The target is the copper chaperone PCu(A)C from Pseudomonadota.

Target sequence: MKTKTILTAAALALASALTHAHSFKVGDIDIGHPYARATGPGQPTGGGYLKLENKGRDDRLVSARAAVSASVELHSMTMEGDVMRMRQVEGVALPAGQTVELKPGGYHIMFVGLKAPLKDGDKFPMTLKFEKAGEVEVTVNVEAPKAGAAAEHKH

Starting minibinder sequence: SEREKERVIRELERRVAGKSPELRRRFRRFVRRLKHSQADPYRRMSLLELHNFLQQFIDWYEQ

Modelled complex:
């Protein structure tokens, strides 16, 4: 009786800790470092970013939702010389065996109609829906820009 | 409206002005190019689209 109860509680606690401490998974998709950029006063939108490593079959990120905003959209941004082009997309393709990054200036998540500013150090849940792998909840970390990060992307 | 778009641009420029003179100069150039682009999405952008577009440029530069 006591041994079974203790083992069950420990197993649940360990599974929860592993999910929050490292990365997130759904099926054969690893989800790395979900973050949002901190926002300023009166900012109606926020940007969300993460890495999707698809170790399985072809799939697609089709939607996201989060309580921090009225809605969540998927967007694509590309550089054409010095000019950026941005479009809302209905999904982000995840080819089998490929890693797709959602990052500033590329594919990204847009939190539309923010209910409050996203402050550096905040955390909030976001649910991702994949066409084949299904739904997964991730924890999004709100971050300010890092010193020196611009040098890595200017190339 | 154009007035509201200029307000969005001014607010974001104010944010970047406190960070670096180089970012402010690149932001101003980016806005000018957006307004004069042959593909010219600026006139058709909503305020939210404009805000997100300019914020993505700032985030891209700062990443």
């Amino acid at each position: 009786m006591k041994t079974k109860t203790i083992l069950t509680a420990a197993a649940l606690a360990l599974a929860s800790a592993l999910t929050h401490a490292h990365s997130f998974k759904v099926g054969d998709i690893d989800i790395g470092h979900p973050y949002a950029r901190a926002t300023g006063p009166g900012q109606p939108t926020g940007g969300g970013y993460l890495k999707l490593e698809n170790k399985g079959r072809d799939d697609r990120l089709v939607s996201a939702r989060a309580a921090v905003s009225a809605s969540v959209e998927l967007h694509s941004m590309t550089m054409e010389g010095d000019v950026m082009r941005m479009r809302q997309v209905e999904g982000v393709a995840l080819p089998a065996g490929q890693t797709v990054e959602l990052k500033p200036g590329g594919y990204h998540i847009m939190f539309v109609g923010l209910k409050a500013p996203l402050k550096d150090g905040d955390k909030f849940p976001m649910t991702l829906k994949f066409e084949k792998a299904g739904e997964v909840e991730v924890t999004v970390n709100v971050e300010a820009p890092k010193a020196g990060a611009a040098a890595e992307h200017k190339h | 409206s154009e007035r509201e778009k200029e307000r969005v641009i001014r607010e974001l420029e104010r944010r970047v002005a406190g960070k670096s003179p180089e970012l402010r100069r690149r932001f101003r150039r980016f806005v000018r190019r957006l307004k004069h682009s042959q593909a010219d999405p600026y006139r058709r952008m909503s305020l939210l689209e404009l805000h997100n577009f300019l914020q993505q440029f700032i985030d891209w530069y700062e990443q």

All structures and binding effects described here are model predictions, and experiments could give different results.

## Candidate 1: D59N+E62R

D59N+E62R ranks lower than the starting sequence, which remains the working design. The edits remove two negative charges from binder helix 4 and add a positive one. Neither sequence is placed reliably on the target, so contacts cannot explain the difference.

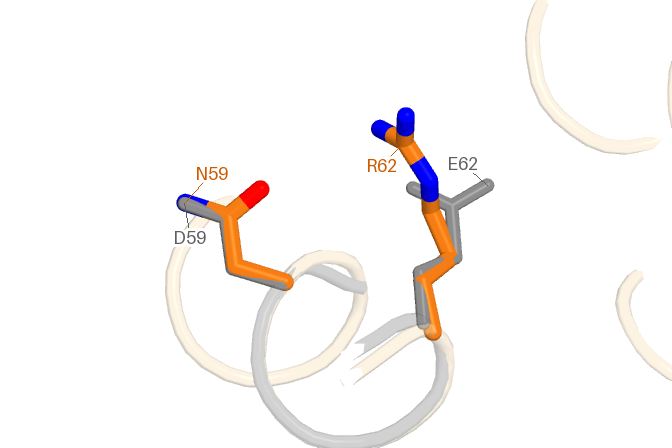
D59N+E62R with the old binder laid onto the new pose, showing old side chains in gray and new ones in orange; target residues are blue in close-ups, but none is near enough here. These views use one predicted model apiece and draw its polar contacts as dashes; only those that persist from model to model count as bonds in the text.

## Candidate 2: N52H

N52H is strongly favored by the calculation and enters the working design. The binder, previously without a dependable placement, now adopts a defined pose. H52, on helix 4, hydrogen-bonds to target T45 and H108 and rests against T45, M86 and M110. The imidazole ring probably suits this site because it combines hydrogen-bonding nitrogens with a flat face for the methionines, whereas asparagine offers less reach and surface.

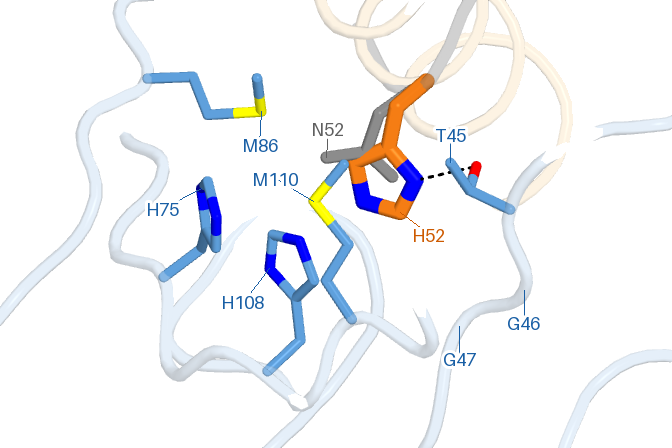
N52H with target T45, M86, H108 and M110.

## Candidate 3: H52T+D59M

H52T+D59M is expected to be a much weaker binder and is discarded. Its pose is uncertain. Threonine is probably too short to reproduce the hydrogen bonds of H52. Methionine cannot replace the salt bridge from D59 to target R37 and is a poor substitute in its hydrogen bond to target Y49. Either edit, or both, could account for the loss.

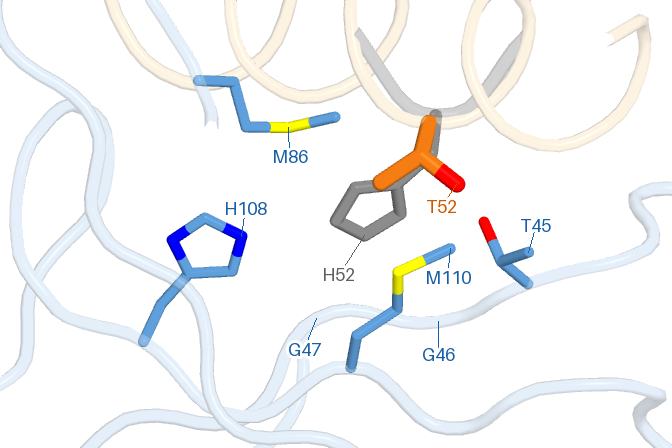
H52T laid onto the earlier design's pose, near target T45, M86, H108 and M110.

## Candidate 4: Q56R

Q56R is predicted to destabilize the complex greatly, so glutamine stays. Q56, one helical turn from binder H52, hydrogen-bonds to target Y49 and lies against M77 and H108. With arginine, no reliable binding mode emerges. A longer, charged side chain may be hard to accommodate among these methionine and aromatic groups.

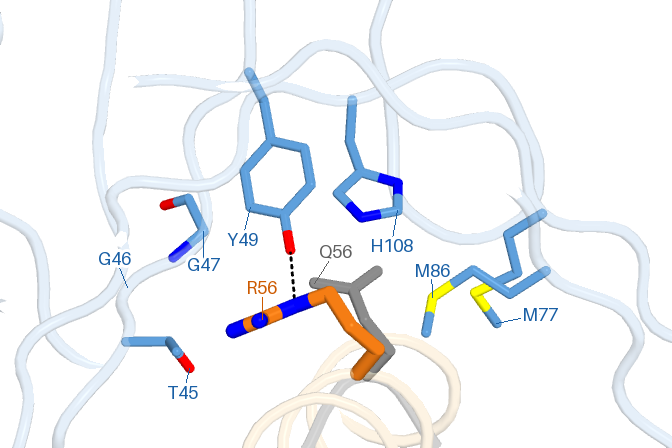
Q56R among target Y49, M77, M86 and H108.

## Candidate 5: S37K+F57Y

S37K+F57Y ranks higher, and both edits are carried forward. On binder helix 2, S37 has no persistent partner, whereas K37 forms a salt bridge with target D82 and touches V83. The neighboring binder residue Q38 also gains contact with V83. Position 57 only grazes target M84 with either ring. The new charge pair is the more evident explanation, although the edits are not tested separately.

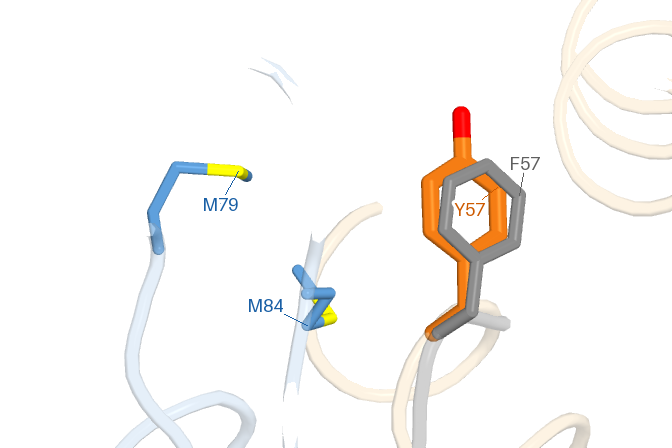
F57Y beside target M79 and M84.

## Candidate 6: F53W

F53W leaves the ranking essentially unchanged and is not adopted. F53 lies against target M77, M84, R85 and M86, of which tryptophan keeps M84 and M86. Nearby, binder Q56 shifts from target M77 to M86, while binder W60 picks up M77. This flexible, methionine-rich surface appears to accommodate the larger ring by redistributing contacts.

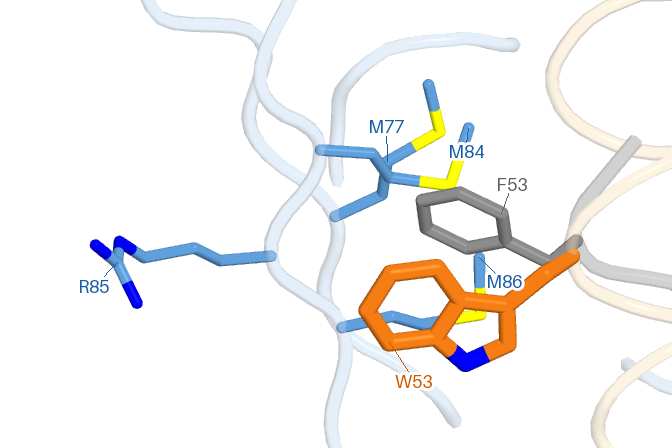
F53W with target M77, M84, R85 and M86.

## Candidate 7: F30V

The calculation strongly disfavors F30V, and the working design keeps phenylalanine. F30 extends from binder helix 2 to pack against target M84, which valine scarcely reaches. Hydrophobicity alone therefore seems insufficient here, and the size of the ring probably matters. Valine's lower helix propensity may add to the cost.

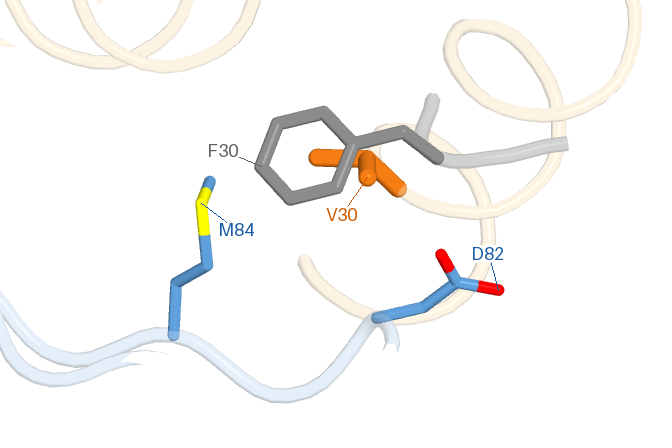
F30V near target D82 and M84.

## Candidate 8: P21D+R33Y

P21D+R33Y is expected to reduce affinity sharply and is set aside. Binder position 21 makes no lasting target contact in either form. R33 forms a salt bridge with target D82, whereas tyrosine touches D82 and V83 without complementing the charge. Binder Q38 also loses its contact with V83. The missing salt bridge is a plausible cause, though an effect of P21D on the binder's fold cannot be excluded.

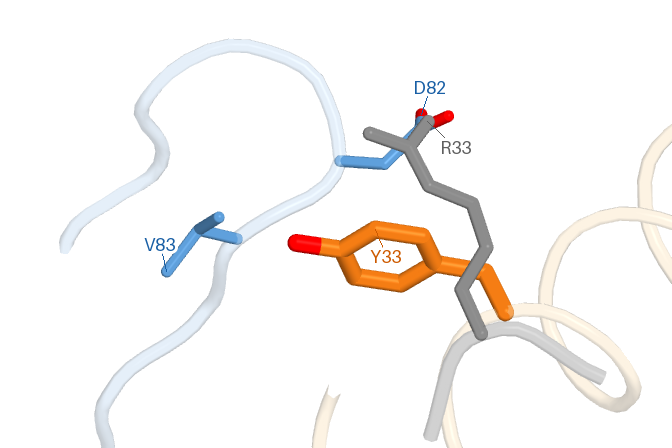
R33Y beside target D82 and V83.

## Candidate 9: K19A+W60Q

K19A+W60Q ranks about level with the working design, which is retained. Neither lysine nor alanine at binder position 19 engages the target consistently. Q60 lies against target P104 and G105 as W60 does, although binder D59 loses its hydrogen bond to target Y49. Unless the edits offset each other, contact with this target loop does not seem to require an indole ring.

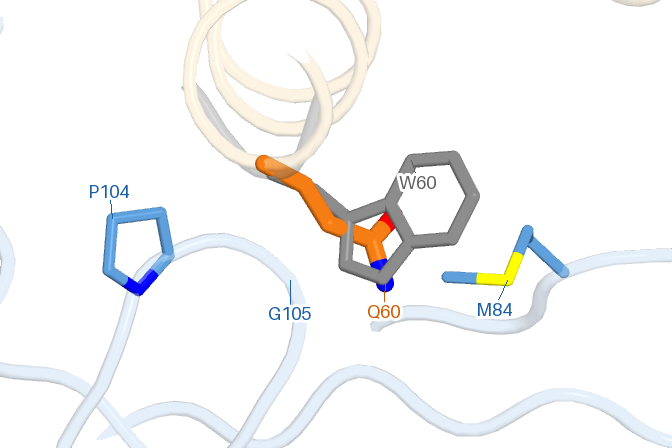
W60Q with target M84, P104 and G105.

## Candidate 10: Y61S

Y61S has little effect on predicted affinity, and tyrosine is kept. Y61 only brushes target H153, and serine makes a similarly marginal contact with target A150. Removing the ring probably costs little because it covers so little of the target in this pose.

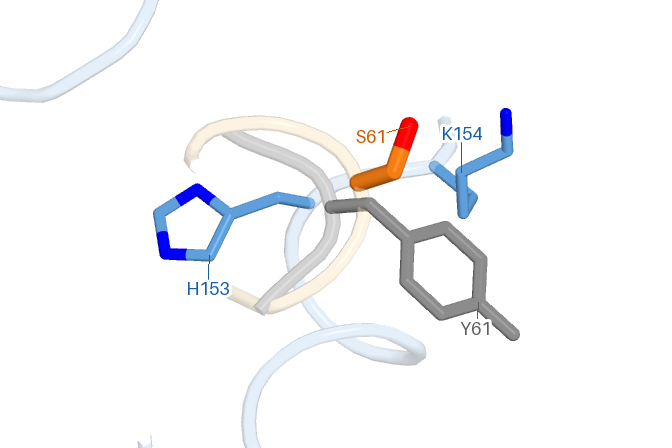
Y61S near target H153 and K154.

## Candidate 11: Q55Y+W60L

Q55Y+W60L ranks far lower and is not carried forward. Both positions keep their target partners, Q43 for position 55 and P104 and G105 for position 60. The losses occur elsewhere: binder R15 no longer packs against target G40, and binder D59 and Q63 lose their packing with target P104. This suggests that the binder sits differently. The earlier tolerance of glutamine at position 60 casts some suspicion on Q55Y, but leucine may behave differently, so the cause is unresolved.

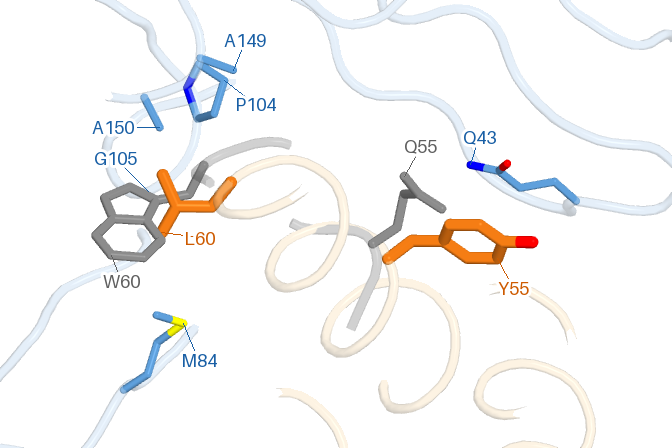
Q55Y+W60L with target Q43, M84, P104 and G105.

## Candidate 12: E62L

E62L is neither favored nor disfavored by the calculation, so glutamate remains. Both side chains touch target P145, and leucine also reaches A150. The charge at position 62 thus appears dispensable, and the added nonpolar contact brings no evident benefit.

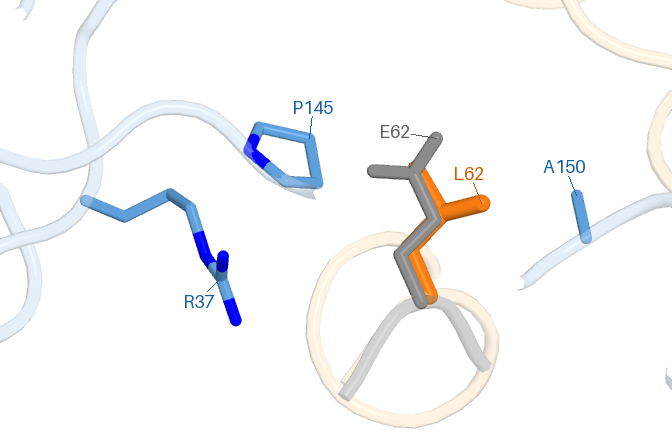
E62L with target R37, P145 and A150.

## Candidate 13: R15Q

R15Q is expected to enhance affinity and joins the working design. R15, on binder helix 1, lies against target G40 and hydrogen-bonds to the backbone of P41, while glutamine has no stable target partner in this model. The contacts therefore do not explain the gain.

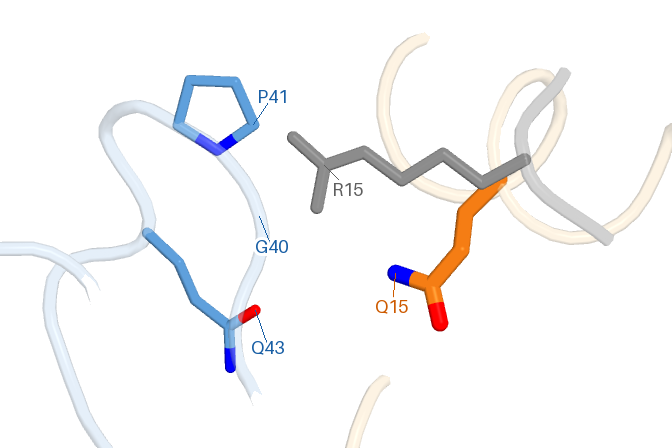
R15Q near target G40, P41 and Q43.

## Candidate 14: H52Y+F53W

For H52Y+F53W, the prediction is a much less stable complex, and the working design is unchanged. The variant cannot be positioned with confidence, whereas H52 hydrogen-bonds to target T45 and H108 and F53 covers target M84 and M86. Because F53W alone is neutral in an earlier background, H52Y is the likelier cause. Tyrosine is longer than histidine and places its polar group differently, although two enlarged neighbors might also crowd each other.

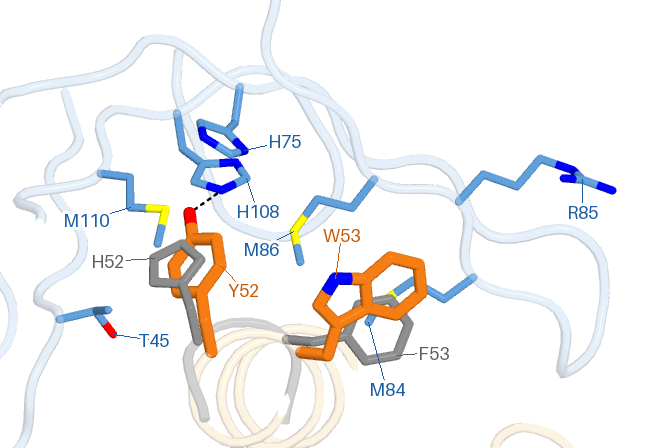
H52Y+F53W among target T45, M84, M86, H108 and M110.

## Candidate 15: Q56F

Q56F is heavily disfavored by the calculation and is dropped. Phenylalanine finds nonpolar contacts with target M77, M84 and P104, but gives up glutamine's hydrogen bond to Y49 and its contact with H108. Binder D59 and E62 lose packing with target P104 and P145, respectively, and binder Q63 loses its hydrogen bond to the P104 backbone. Binder E49 also approaches the like-charged target E73. Together with Q56R, this suggests that position 56 needs a neutral, polar side chain of moderate size.

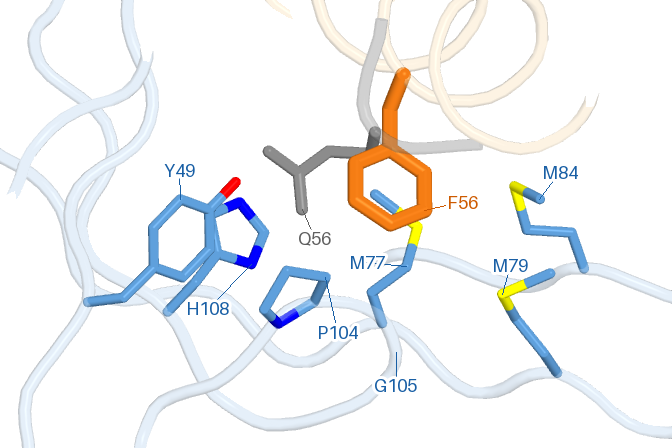
Q56F with target Y49, M77, M84, P104 and H108.

## Candidate 16: H51W

H51W is predicted to stabilize the complex and is adopted. H51 rests against target Q43 and P44, and tryptophan extends this contact to G42. The broader ring probably covers more of this loop, where glycine leaves the backbone accessible. Elsewhere, binder Q15 now touches target P41 and hydrogen-bonds to its backbone, and binder Y61 meets target A150. These changes may also contribute.

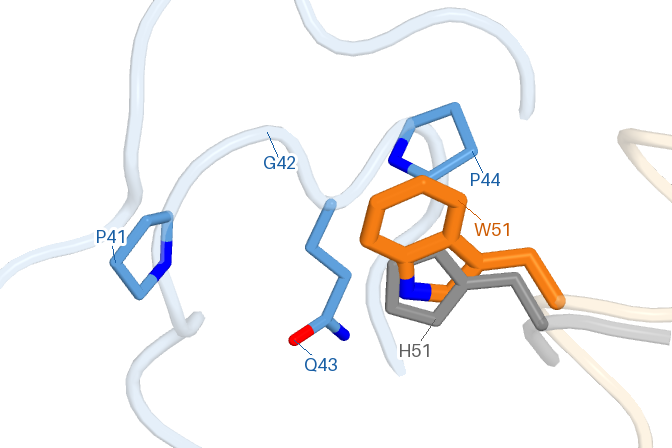
H51W beside target P41, G42, Q43 and P44.

## Final design and target preferences

The best design is candidate 16, which carries R15Q+S37K+H51W+N52H+F57Y. It ranks far higher than the start, and its interface is predicted with confidence.

Final sequence: SEREKERVIRELERQVAGKSPELRRRFRRFVRRLKHKQADPYRRMSLLELWHFLQQYIDWYEQ

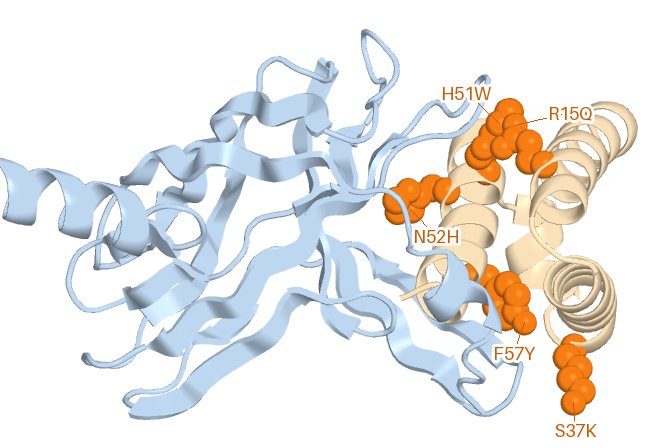
The final complex, with the target in pale blue, the binder in pale orange and the side chains that differ from the start as orange spheres.

The predictions favor a binder whose helix 4 presents well-fitted polar groups amid nonpolar packing. Histidine at position 52, hydrogen-bonded to target T45 and H108, gives the largest computed gain. Glutamine at 56, hydrogen-bonded to target Y49, is much preferred to arginine or phenylalanine. Binder D59 contacts target R37, Y49 and P104, although its contribution is never isolated. Around these residues, the calculation favors tryptophan at 51 against the target G42–P44 loop and accepts phenylalanine or tryptophan at 53 against target M84 and M86.

On helix 2, the predictions favor a large hydrophobic residue at 30 that reaches target M84 and, apparently, positive charge near target D82. Binder R29 and R33 form the salt bridges to D82 in the final model, where K37 no longer makes a steady contact. Positions 61 and 62 tolerate the replacements tried, as do 19 and 60 in K19A+W60Q.

The changes to avoid, by these predictions, are shrinking F30 and placing a bulky or positively charged residue at 56. Replacing H52, D59 or R33 also looks risky, as does Q55Y+W60L, although that evidence comes from paired edits.